Client: The target is a LuxR family transcriptional regulator from Spongiactinospora, possibly just one domain of it.

Its sequence: MDPFMPPYQPRTPSEIIATANRLVAAVTALGLRGVALNEDHGRALVSVCHGLVAVVDKDGIWWHSPRRLRPGIPLYVHRCTVQRAAEDLVSDHALLNPGPRTPVEVRHAAAPL

The starting 68-residue minibinder: MEPIRMSLKELKRLMKKLGGESILDAFLRKPPNAFVASELEIDDDYIVEIINDGSGYYNVVLYPRKRQ

Where is the site?

Consultant: It centres on the target's strand from Leu75 to Arg79, with Trp62 and several charged residues nearby. All structures here are computed, and each binding outcome reflects a model's judgement of the interface, not a measurement.

Client: Binder Ile42, in strand 2, only grazes target Cys80. Is I42S a help, a hindrance or neither?

Consultant: A large predicted hindrance. No reliable pose emerges. So faint a contact doesn't explain that; isoleucine may support the binder's own fold.

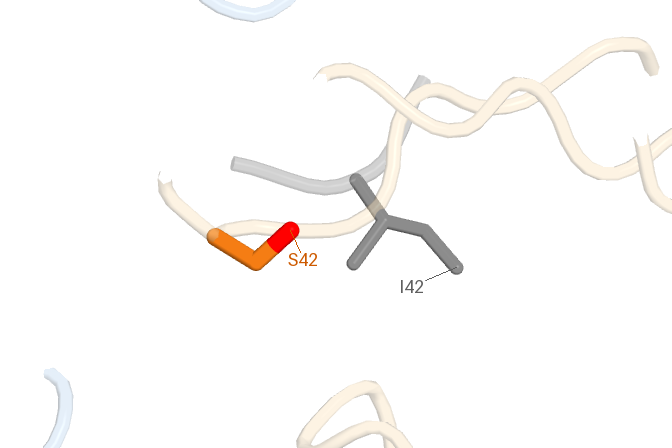
I42S, with no target residue near enough to draw; close-ups show old side chains gray, new ones orange and target residues blue. Only one of the repeated predictions is pictured each time, with dashes for its possible hydrogen bonds; the text counts only contacts that most of the models share.

Client: Binder Phe27, in helix 2, rests against target Trp62 and Tyr76. Where does F27Y stand against the best design so far?

Consultant: About level in predicted binding, so phenylalanine stays. Tyrosine meets the same two rings, and its hydroxyl apparently adds little.

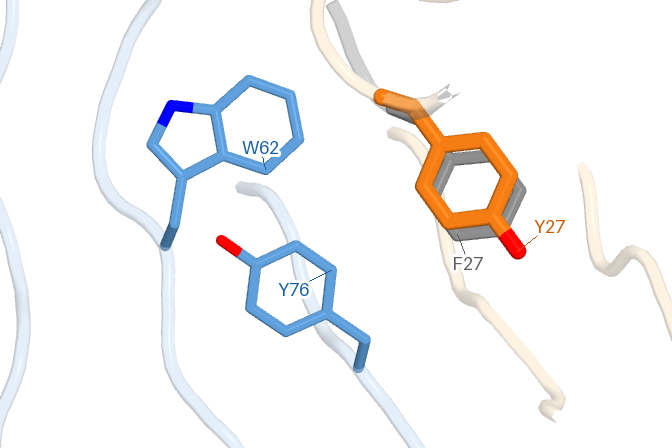
F27Y with target Trp62 and Tyr76.

Client: Binder Glu41, in strand 2, hydrogen-bonds to target His78 and the Cys80 backbone, and lies against Arg79 and Cys80. Does E41L make a better binder?

Consultant: No, a far worse one in the prediction. The pose shifts, and leucine touches only Cys80. Its hydrocarbon side chain cannot accept hydrogen bonds, which probably matters here.

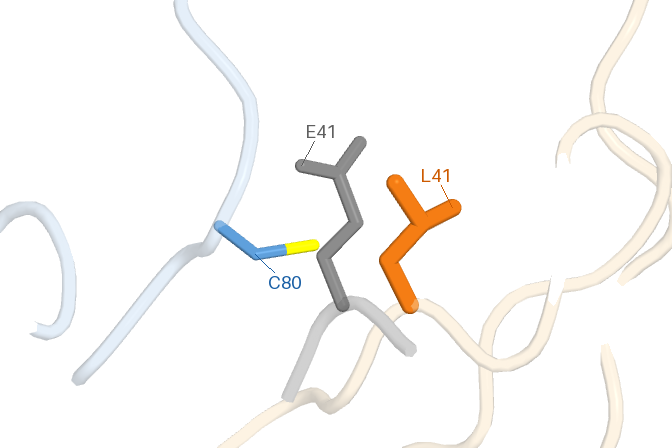
E41L with target Cys80.

Client: In the same strand, binder Glu39 forms salt bridges with target Arg67 and Arg79, and pairs backbones with Tyr76 and His78. What would you expect E39Q to do to binding?

Consultant: Probably weaken it. The binder docks differently, with glutamine against target Ile73 and its backbone paired with Pro74 and Tyr76. The salt bridges, impossible for a neutral amide, may help hold the strands in register.

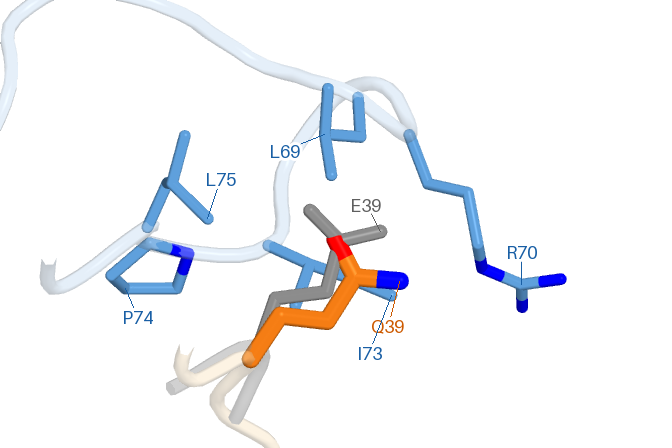
E39Q with target Ile73, Pro74 and Leu75.

Client: E39D keeps the charge facing those arginines. Stronger or weaker?

Consultant: Much weaker, the model predicts, with no dependable pose. Aspartate is one carbon shorter, so this position seems to need reach as well as charge.

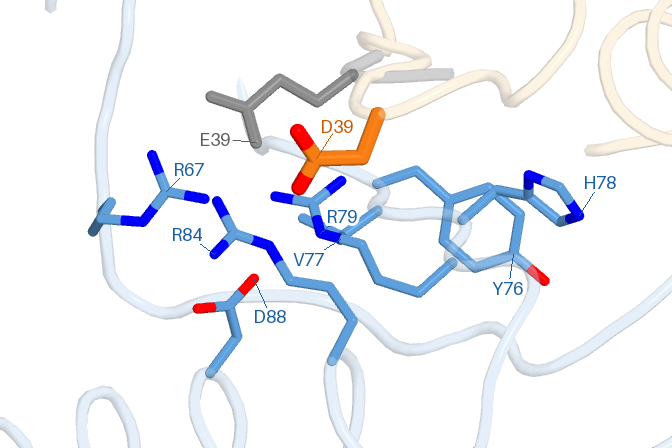
E39D with target Arg67 and Arg79.

Client: Back at binder Glu41, beside target His78, Arg79 and Cys80, does E41D reduce the hold?

Consultant: Yes, the predicted hold is reduced. Aspartate gains a salt bridge with target Arg84 but loses the backbone pairing with His78 and the bond to Cys80. It is probably too short to do glutamate's job.

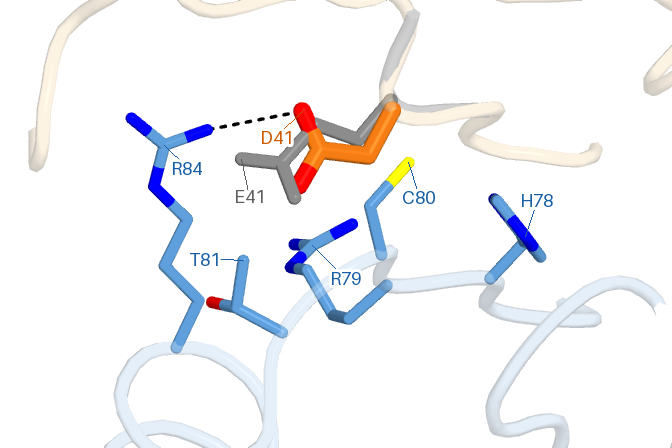
E41D with target His78, Arg79, Cys80 and Arg84.

Client: Binder Glu49, in strand 3, leans on target Leu69. What is your verdict on E49D?

Consultant: A major hindrance, as computed, leaving no trustworthy pose. Aspartate offers less hydrocarbon to a leucine and generally suits strands less well, though one contact hardly explains so large a drop.

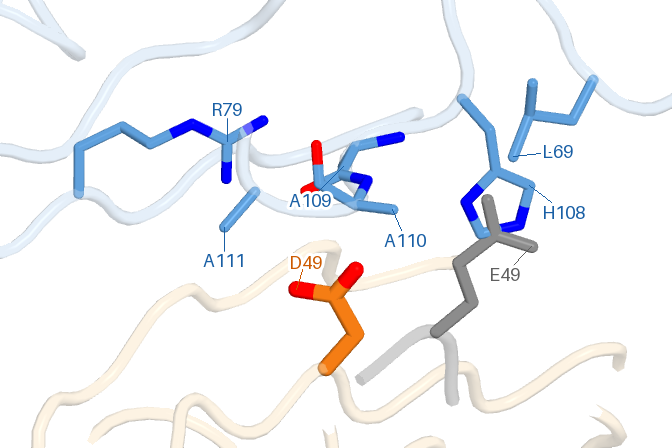
E49D with target Leu69, Arg79 and His108 to Ala111.

Client: Binder Ala26, in helix 2, sits against target Asp59 and Trp62. Where does A26V stand?

Consultant: Far behind the best design so far in predicted binding. Valine touches both, but the pose shifts and binder Glu39 loses its salt bridge to target Arg67. The branched side chain probably crowds a tight spot.

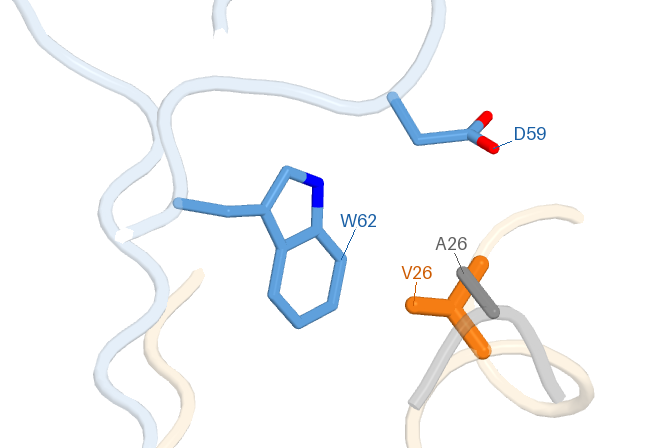
A26V with target Asp59 and Trp62.

Client: E41Q swaps the acid that bonds to the target's Cys80 backbone for an amide of similar length. Does it make a better binder?

Consultant: No, a much worse one by prediction, and the model finds no convincing pose. Length alone seems insufficient; negative charge likely matters near target Arg79 and Arg84.

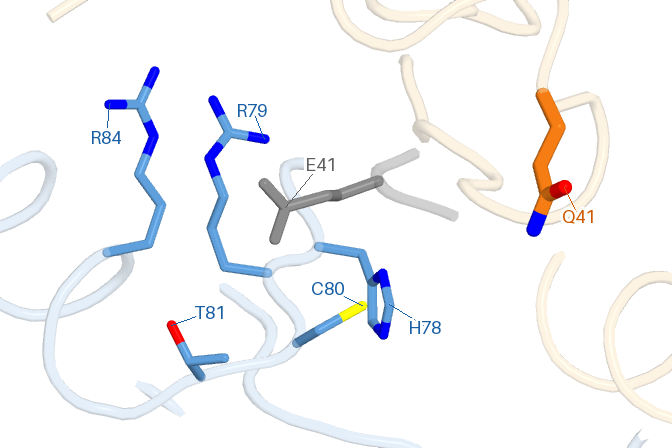
E41Q with target Arg79, Cys80 and Arg84.

Client: Binder Ala37, in strand 2, pairs backbones with target Pro74 and Tyr76 and nestles against Leu75. What should A37S do to binding?

Consultant: Probably weaken it greatly. The placement becomes uncertain. A hydroxyl beside that leucine may give up water without finding a hydrogen-bond partner.

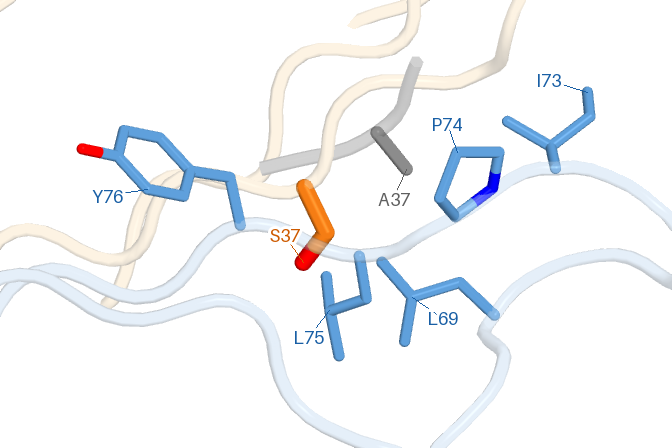
A37S with target Pro74, Leu75 and Tyr76.

Client: Next door, binder Ser38 just brushes target Leu69, Leu75 and Tyr76. Is S38A stronger or weaker?

Consultant: A stronger binder in the prediction, and now the best design so far. Alanine brushes the same residues, so contacts don't explain the gain. A nonpolar side chain may suit these largely hydrophobic neighbours.

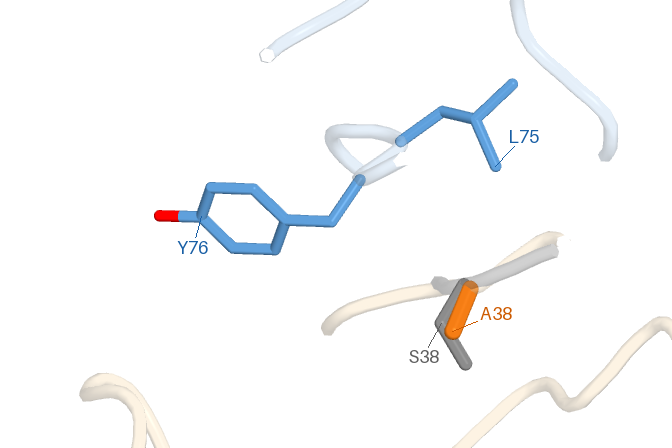
S38A with target Leu75 and Tyr76.

Client: With Ala38 carried forward, binder Glu41 still bonds to target His78 and Cys80, and also touches Arg79 and Arg84. Does E41Y reduce the hold?

Consultant: Yes, the modelled hold falls sharply. Tyrosine keeps the backbone pairing with His78 and lies against both arginines, but loses Cys80. Again, a long acidic side chain seems necessary.

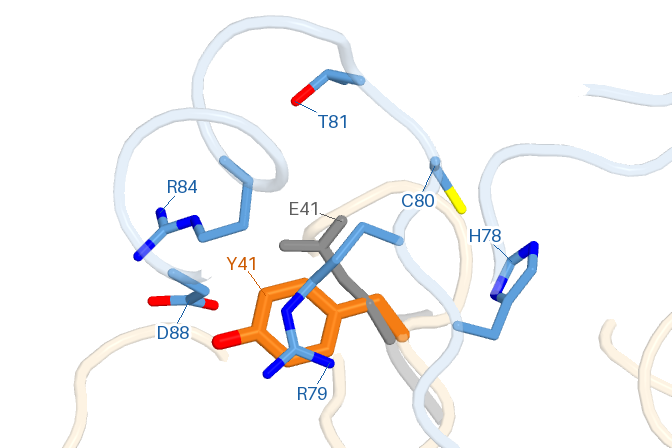
E41Y with target Arg79, Cys80 and Arg84.

Client: At binder Ala26, still against target Asp59 and Trp62, is A26I a help or a hindrance?

Consultant: A large predicted hindrance. The pose moves, isoleucine touches only Trp62, and binder Phe27 comes off that ring. As with valine, there seems to be too little room.

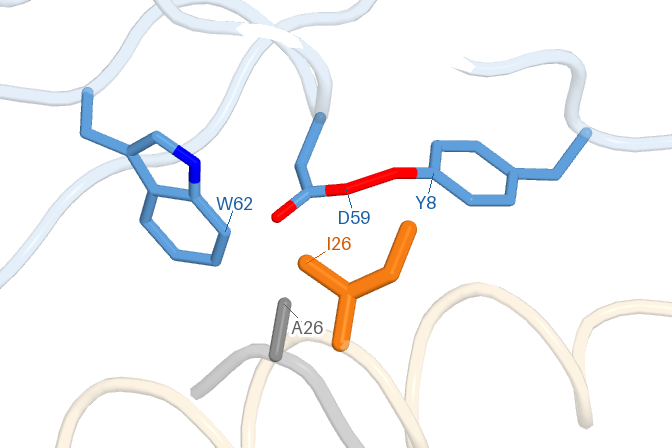
A26I with target Tyr8, Asp59 and Trp62.

Client: Binder Ala38 only skims target Leu69, Leu75 and Tyr76. Where does A38V stand?

Consultant: Roughly level in predicted binding, so alanine stays. Valine settles against target Tyr76 and binder Leu40 reaches target His78, but extra contact brings no clear benefit. Either small nonpolar residue appears to fit.

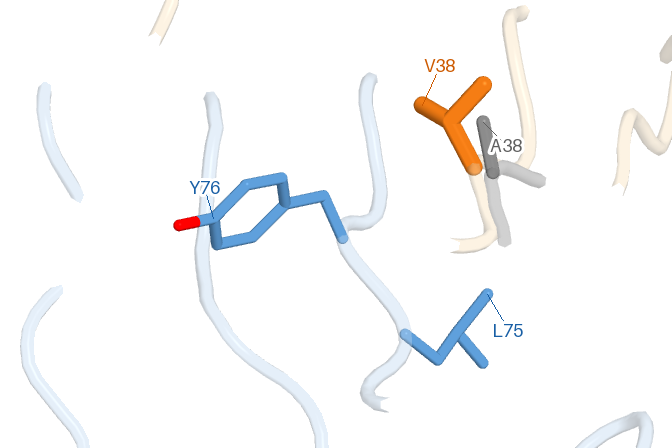
A38V with target Leu75 and Tyr76.

Client: Binder Pro31, in a loop, hydrogen-bonds through its backbone to target Tyr76. Does P31F make a better binder?

Consultant: Yes, it is predicted to, and it joins S38A in the best design so far. Phenylalanine trades that bond for packing against Tyr76. Contact between the aromatic side chains likely outweighs the loss.

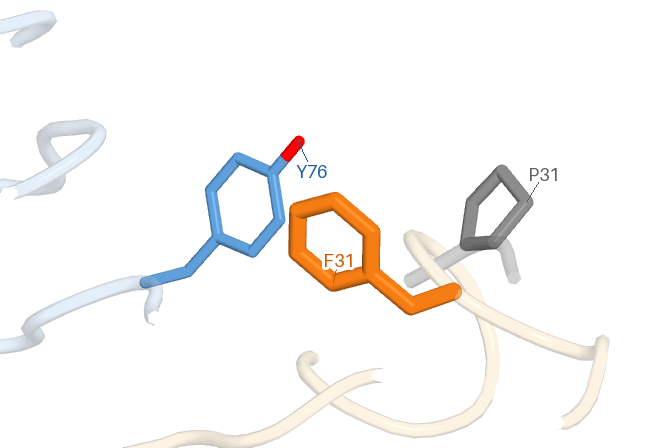
P31F with target Tyr76.

Client: Binder Lys66, in a loop, has no lasting contact with the target. What would you expect from K66R?

Consultant: Probably nothing much, so lysine stays. Arginine keeps the positive charge and finds no steady partner either.

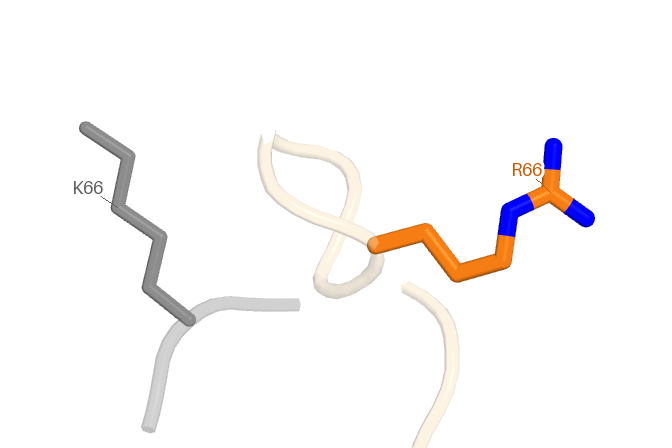
K66R, with no target residue near enough to draw.

Client: Which design is best overall?

Consultant: S38A+P31F, predicted to bind far better than the start, with a confidently modelled interface.

Its sequence: MEPIRMSLKELKRLMKKLGGESILDAFLRKFPNAFVAAELEIDDDYIVEIINDGSGYYNVVLYPRKRQ

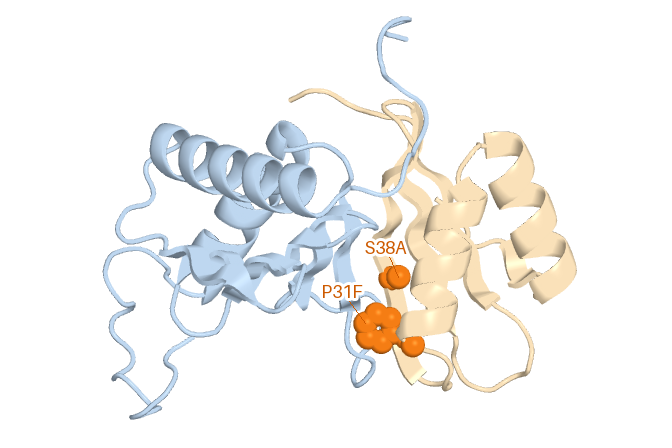
The final complex, target pale blue and binder pale orange, with the side chains changed by S38A+P31F as orange spheres.

Client: So what does this target want from a binder?

Consultant: The predictions favor a strand paired with the target's backbone from Pro74 to His78, through binder positions 37, 39 and 41. They favor alanine at 37 against target Leu75, alanine or valine at 38, and glutamate at both 39 and 41, the first bridging target Arg67 and Arg79, the second reaching the Cys80 backbone.

Alongside it, they favor binder Ala26 and an aromatic ring at 27 against target Trp62, and binder Phe31 against target Tyr76. Binder Lys30 bridges to target Asp57, though no change tests its importance.

They disfavor shortening or neutralizing either strand 2 glutamate, bulky branches at 26, and serine at 37 or 38. They also favor keeping binder Ile42 and Glu49, whose sparse contacts understate how much they seem to matter.